The starting design was a 113-residue nanobody directed against a helix-turn-helix protein from Microbacteriaceae.

Target sequence: MTTTIRVGKFRDLGAIIKAVRESRGIRQEDLAEQLAMSRNYLQDLEKGKPTLYITRLFRAMNVLGITVSVTYTLKREIHPPAERPEAPEAIDRD

Starting nanobody: DVQLVESGGGLVQPGGSLRLSCAASESISNIAILAWYRQGPGEQRELVAVIFISGTTNYADSVKGRFTISRDNAKNMVYLLMSNLRPEDTAVYYCNRESGPPWGQGTQVTVSS

Computed backbone of the complex, before any changes:
């Protein structure tokens, strides 16, 4: 399912990255390795920790009334079983 | 393994209002994205409303101005206030975290004269 959503804050982009990664069953360490970054850096990215450059960019866009929308696909079809399960390793990701 | 249970659906006349509730089995304070979806008869499930931990909200064009999503972290609740309901809003409504596990059973909303 393809979703288009308006992003109000940079932090919202990190939340979307995490949602897409998890919908595809990709572990954080595996994505970090694929992107050639540390797991801690990817964790900070998904939590939405902006650089000063990014903070200034969003401030400028807000002042000028420029909005950002993001289009993405979640792989919901992979998950539908209403009972069961658990992969024993990716236990908790609160 | 968060369980989300929807309630508050029912039969309502066009133009009416309902508030749907979604109760979580554990704290939602750290859940970054919570959403309401709906699935009408013979249709695919569609996104209705989203609320981010940041407070940002988004709505499908078809419900913009009529529906309001909110979250109450203290009560572990997500709400969908639906106003000015139309027959095309008839669907099973589901609450879910976008990064999370399986769908609940949903709550039926039927808008009919």

Residues are numbered sequentially along each chain, not by an antibody scheme. All structures and binding effects here are computed estimates that only experiments could confirm.

The nanobody sat across a target strand carrying I5 and R6 and a helix running through D12, A15, I16 and A19. From CDR1, A32 and I33 rested on that helix. In CDR2, F52 bridged strand and helix, V50 and N58 met the strand, and S54 and T56 hydrogen-bonded to the target's D12. In CDR3, E98 and S99 hydrogen-bonded to the target's Y72 and E22, respectively. Each variant was compared with its parent, the best design up to that point.

S54->N/P102->Y was predicted to weaken binding. S54 had hydrogen-bonded to the target's D12 and, through its backbone, to K9, while P102 in CDR3 only grazed the target's P81 and R84. The variant had no reliable pose, and the loss could not be assigned to either substitution.

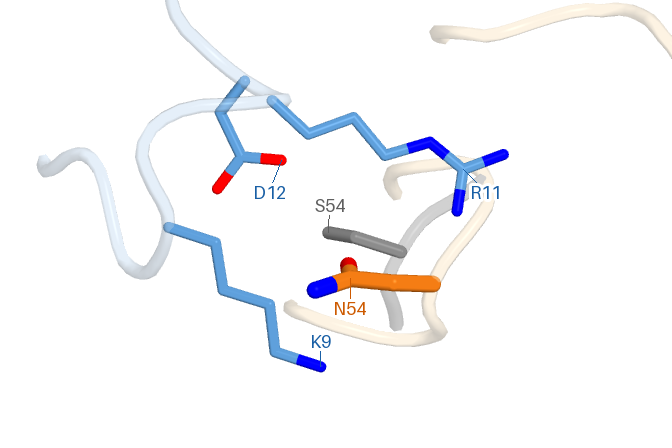
S54->N laid onto the parent's pose near the target's K9, R11 and D12, with the old side chain gray, the new one orange and target residues blue. In every panel, a dashed line is a polar contact in that particular model; the text follows the consensus of the predictions, so the two can differ.

S54->Y alone was also expected to give a weaker binder. Its placement was uncertain, but a bulky ring probably could not put its hydroxyl where serine had met the target's D12.

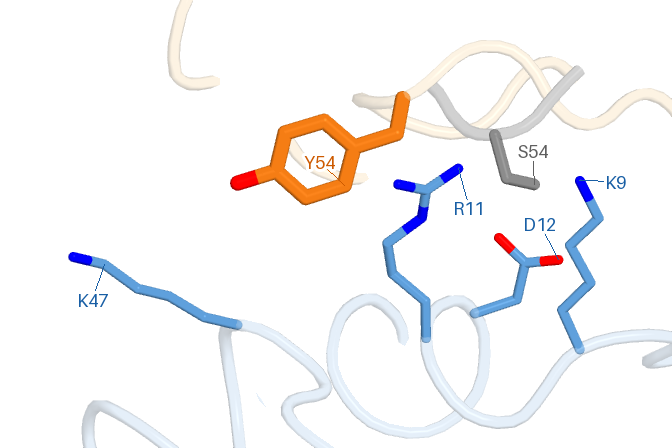
S54->Y with the target's K9, R11, D12 and K47.

S99->H left predicted binding about the same. In a shifted pose, histidine stayed against the target's A19 and E22 and reached S23, but lacked serine's hydrogen bond to E22. Gain and loss may have cancelled, and the parent was retained.

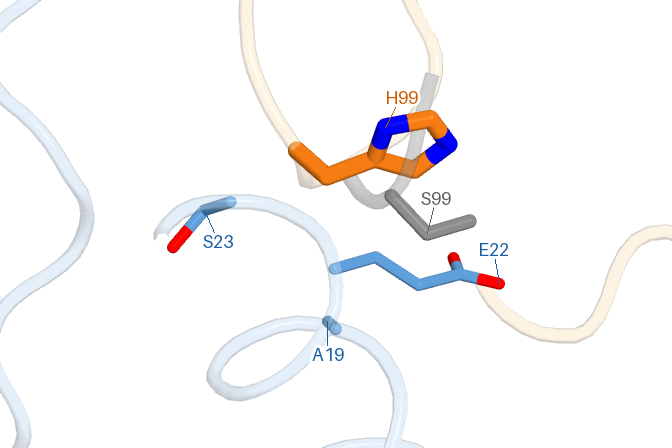
S99->H with the target's A19, E22 and S23.

N58->M made the nanobody much less likely to bind, by the model. Asparagine had lain against the target's I5 and R6 and hydrogen-bonded to the R6 backbone. Methionine has no amide to satisfy a strand's polar edge, which may be why no dependable pose emerged.

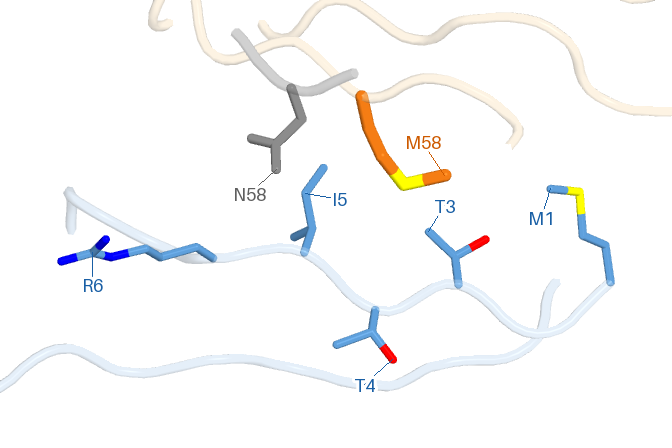
N58->M with the target's M1 and T3 to R6.

N58->Y was likewise predicted to weaken binding sharply, again without a settled pose. Tyrosine can form hydrogen bonds, but at a much greater reach, suggesting that the target's R6 backbone needed a short polar partner.

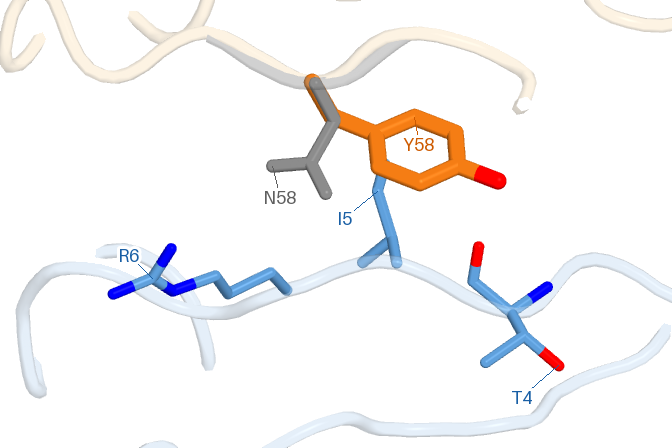
N58->Y laid onto the parent's pose near the target's T4, I5 and R6.

With E26->K/S99->R, expected binding hardly changed, and the parent stayed. Position 26 in CDR1 had no lasting target contact with either charge. The pose shifted and R99 formed a salt bridge with the target's E22, but gave up serine's contact with A19. Exposed salt bridges often add little, because water competes for both charges.

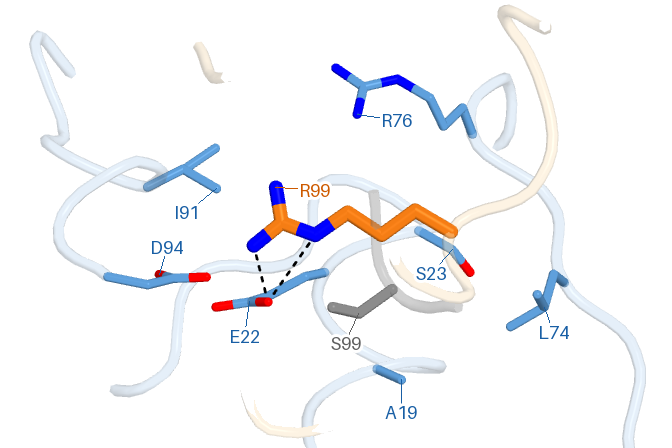
S99->R with the old binder laid onto the new pose, near the target's A19, E22, S23 and R76.

I33->F was expected to be a far weaker binder. Isoleucine had fitted against the target's A15 and I16, and the variant could not be placed with confidence. A rigid ring may have suited this helix face less well than a branched aliphatic chain.

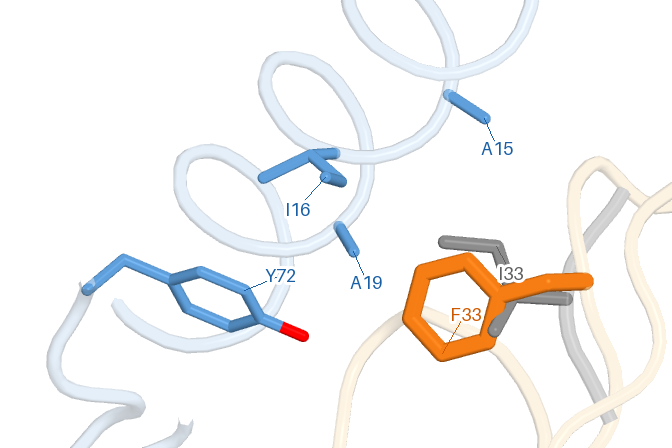
I33->F with the target's A15, I16, A19 and Y72.

T57->V was predicted to strengthen binding and became the parent. Neither side chain at this CDR2 position touched the target steadily, but the pose shifted and the backbones of R97 and E98 gained hydrogen bonds to the target's R76. Exchanging a hydroxyl for a methyl presumably acted indirectly, since local contacts did not explain the gain.

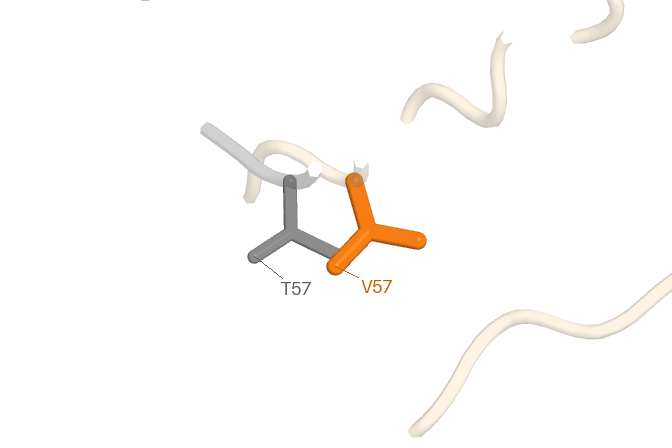
T57->V, with no target residue close enough to be drawn.

S54->A/N58->Y was much less likely to bind, by the model, and had no trustworthy pose. It removed both the hydroxyl that met the target's D12 and the amide that met the R6 backbone. N58->Y had already done comparable damage alone, so little could be concluded about alanine.

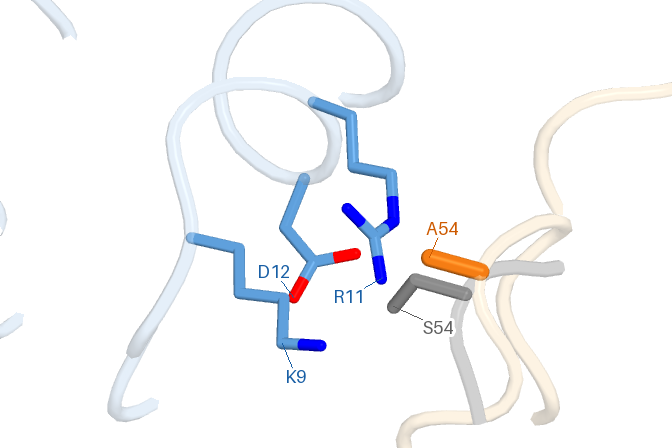
S54->A with the target's K9, R11 and D12.

S99->T gave what was expected to be a stronger binder and was carried forward. Threonine lost serine's contact with the target's A19 and hydrogen bond to E22, but lay against E22 and S23 and bonded to S23 through its backbone. As the pose moved, the nanobody's L47, E98 and P101 gained contacts with the target's I5, Y72 and E77, respectively, while the bonds to R76 disappeared. The benefit may have come from this wider reseating.

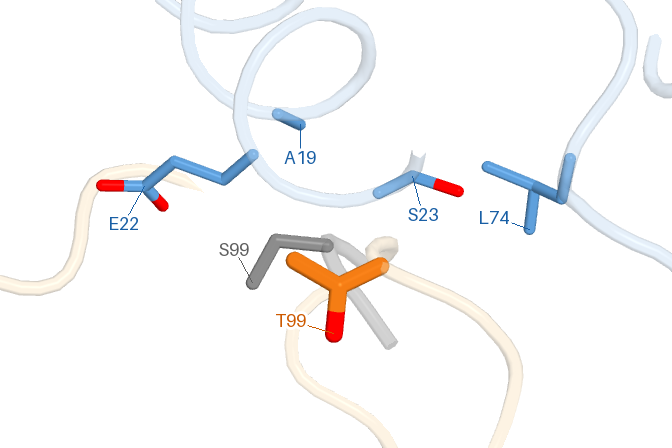
S99->T with the target's A19, E22, S23 and L74.

E98->L/T99->H was predicted to strengthen binding further and became the parent. E98 had lain against the target's A19, Y72 and L74, hydrogen-bonding to Y72. After another shift, L98 touched the target's I5 and A19, while H99 took over the Y72 bond and met T3, Y72 and L74. T56 also reached the target's V7, though A32, Y37 and L47 lost contacts. Leucine plausibly suited the nonpolar patch better than a charge did. Histidine had made no real difference in its earlier setting, but neither substitution was tested alone on this parent.

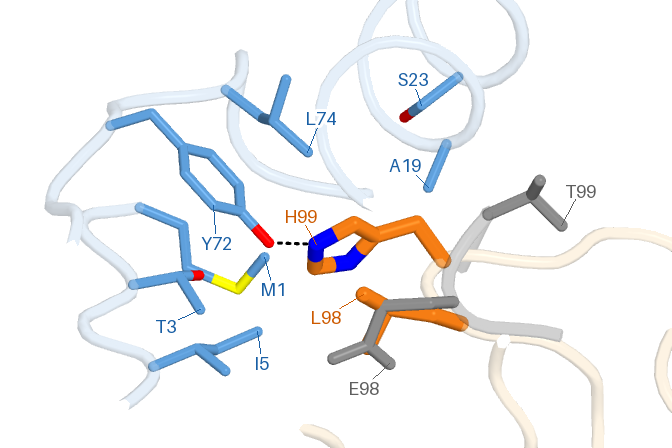
E98->L/T99->H with the target's T3, I5, A19, Y72 and L74.

For I53->K/L98->R, the prediction was much weaker binding. Position 53 in CDR2 only brushed the target's R11 before and after. R98 lost leucine's contact with the target's I5 and merely skimmed A19 and S23. The shifted pose also broke a backbone hydrogen bond that V57 had by then formed with the target's R6. A charge on the nonpolar patch was a likely cause, although lysine near the target's R11 could have contributed.

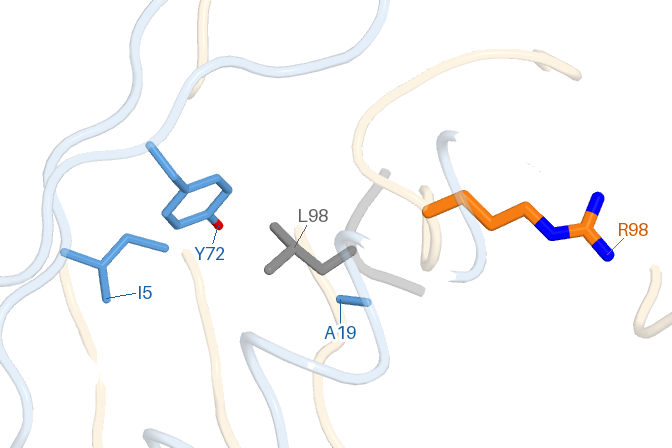
L98->R with the target's I5, A19 and Y72.

A32->I/I33->G was far less likely to bind, by the model. I32 made fuller contact than alanine, touching the target's A15 and K18, but G33 had no side chain to cover A15 and I16. The pose moved, and CDR2 lost contacts with the target's R6, V7 and R11. Added bulk next door apparently could not replace I33, though the two effects were not separated.

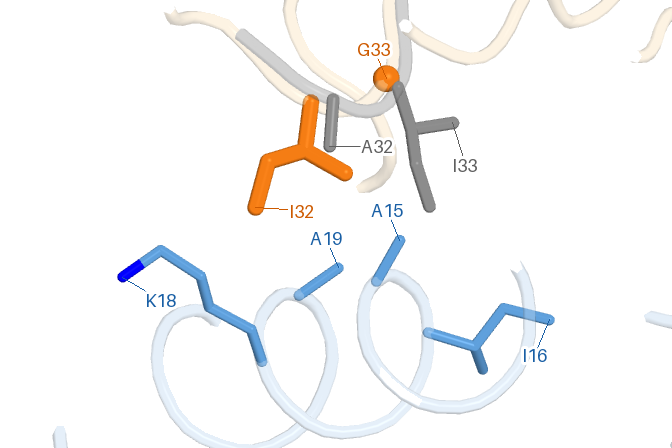
A32->I/I33->G with the target's A15, I16, K18 and A19.

F52->R/V57->T was expected to be a much weaker binder, with no credible pose. F52 had spanned the target's I5, D12, A15 and I16, a largely nonpolar surface ill suited to arginine despite the nearby acid. The second substitution undid an earlier predicted gain, at a residue now bonded to the target's R6, so both may have mattered.

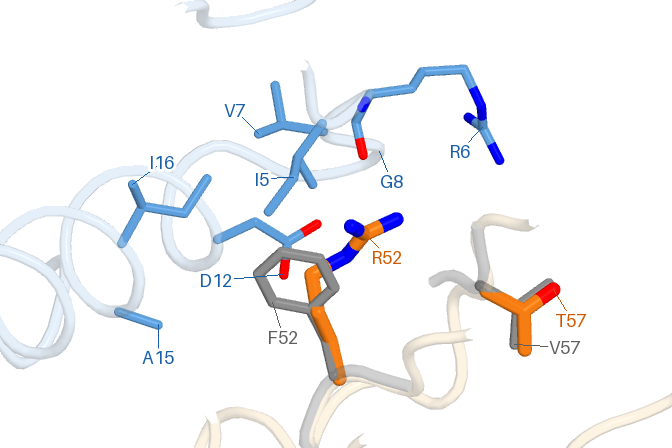
F52->R/V57->T laid onto the parent's pose near the target's I5, R6, D12, A15 and I16.

S54->G was predicted to weaken binding. In this parent, serine touched the target's R11 and hydrogen-bonded to D12. Glycine offered only a backbone bond to the target's K9, and T56 came away from V7. The hydroxyl thus seemed useful in itself, beyond serine's small size.

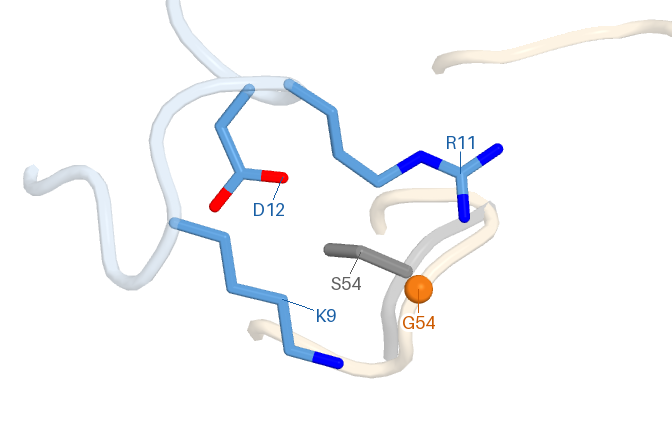
S54->G with the target's K9, R11 and D12.

L98->P sharply lowered the modelled likelihood of binding. Proline kept contact with the target's A19 but not I5. In the altered pose, H99 gained the target's S23 but lost T3 and its bond to Y72. Proline's shorter reach and constrained backbone probably disturbed both CDR3 residues.

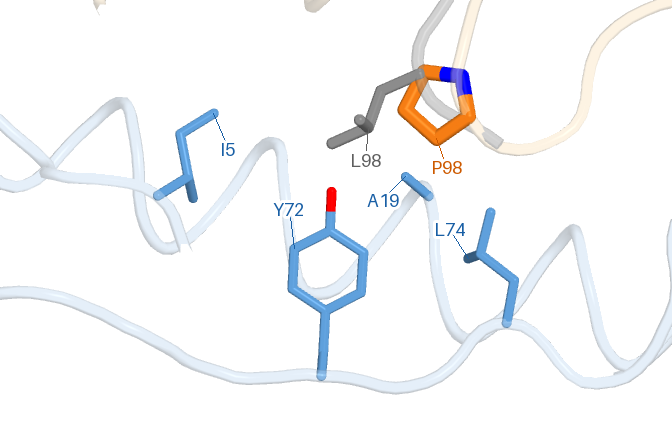
L98->P with the target's I5, A19, Y72 and L74.

F52->I/T56->N was expected to bind far more weakly. I52 touched only the target's D12, abandoning I5, A15 and I16. N56 kept the hydrogen bond to D12 but lost threonine's contacts with the target's V7 and G8. The pose shifted, and new contacts from A32, I33 and Y37 did not offset further losses at V57, L98 and H99. The ring's breadth probably mattered, though the substitution at 56 may have shared the blame.

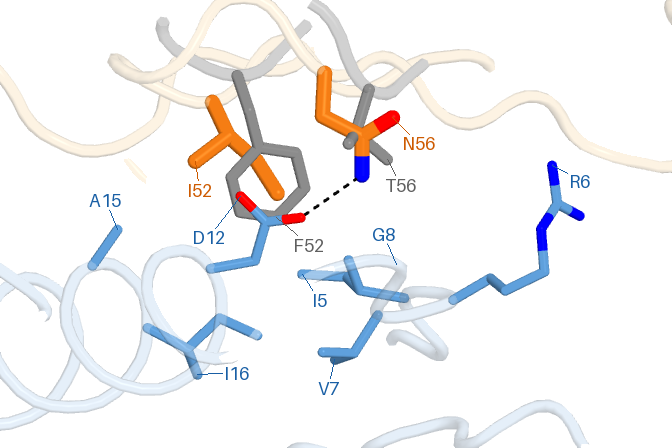
F52->I/T56->N with the target's I5, V7, G8, D12, A15 and I16.

S54->T/P101->V was more likely to bind, by the model, and became the parent. Threonine kept the hydrogen bond to the target's D12 and fitted against K9, R11 and D12, where serine had rested on R11 alone. Position 101 in CDR3 had no persistent target contact before or after. The contacts pointed to threonine's extra methyl, but an indirect effect of valine could not be excluded.

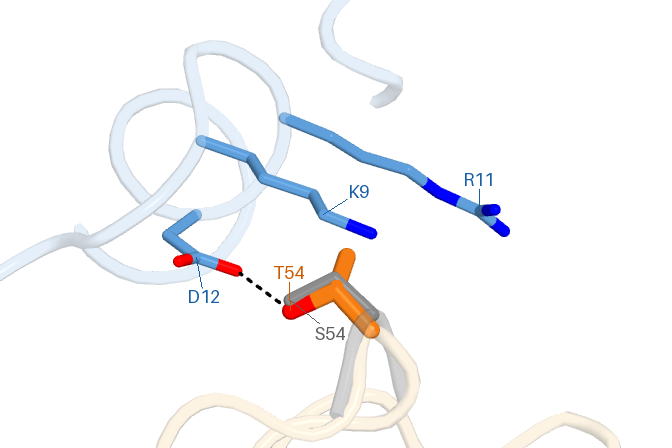
S54->T with the target's K9, R11 and D12.

I33->W was predicted to weaken binding. Tryptophan kept the target's I16 and reached I5 and A19, but left A15. As the pose shifted, V50 and I53 gained contacts, while F52 lost the target's A15 and L98 lost I5. The large ring seemed to displace its neighbours, although the contacts did not explain why phenylalanine had cost more on the earlier parent.

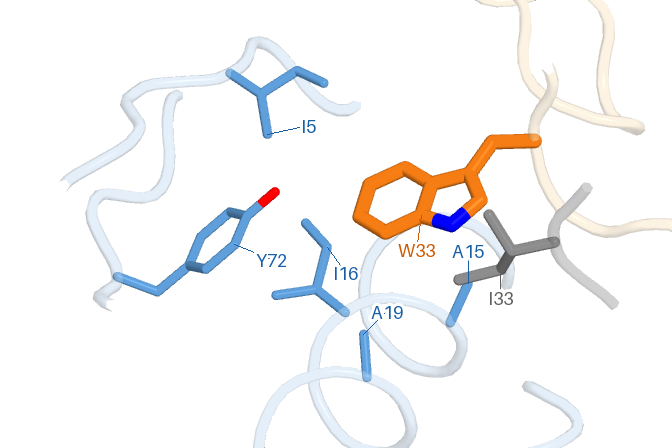
I33->W with the target's I5, A15, I16, A19 and Y72.

The best design overall carried S54->T/T57->V/E98->L/S99->H/P101->V relative to the start. It was expected to be a far stronger binder, and its modelled interface was confident.

Final nanobody: DVQLVESGGGLVQPGGSLRLSCAASESISNIAILAWYRQGPGEQRELVAVIFITGTVNYADSVKGRFTISRDNAKNMVYLLMSNLRPEDTAVYYCNRLHGVPWGQGTQVTVSS

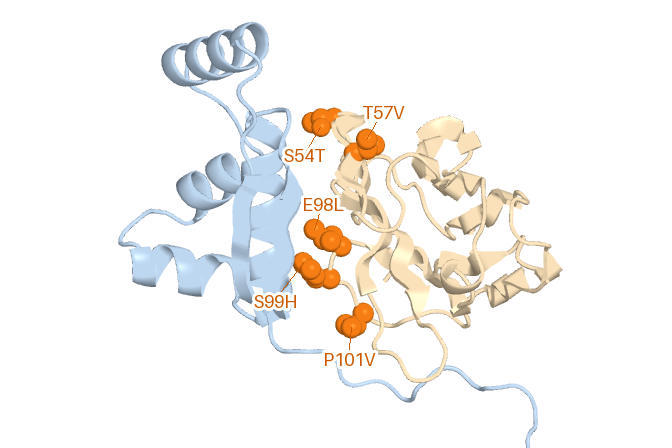
The whole final complex, with the target pale blue, the nanobody pale orange and side chains that differ from the start as orange spheres.

For this target, the predictions favored well-fitted nonpolar side chains over its I5, A15 and I16: a branched aliphatic residue at binder position 33, an aromatic ring at 52 and leucine at 98. Around that core they favored compact polar partners, with hydroxyls at 54 and 56 for the target's D12, asparagine at 58 for its R6 backbone, and histidine at 99, alongside L98, for its Y72 and L74. Valine was preferred at 57, where the backbone ultimately bonded to the target's R6.

The predictions argued against aromatics at 33, tyrosine or glycine at 54, longer side chains at 58 and proline at 98. Arginine at 52 or 98, isoleucine at 52 and glycine at 33 also looked unfavorable, though each was seen only with a second substitution.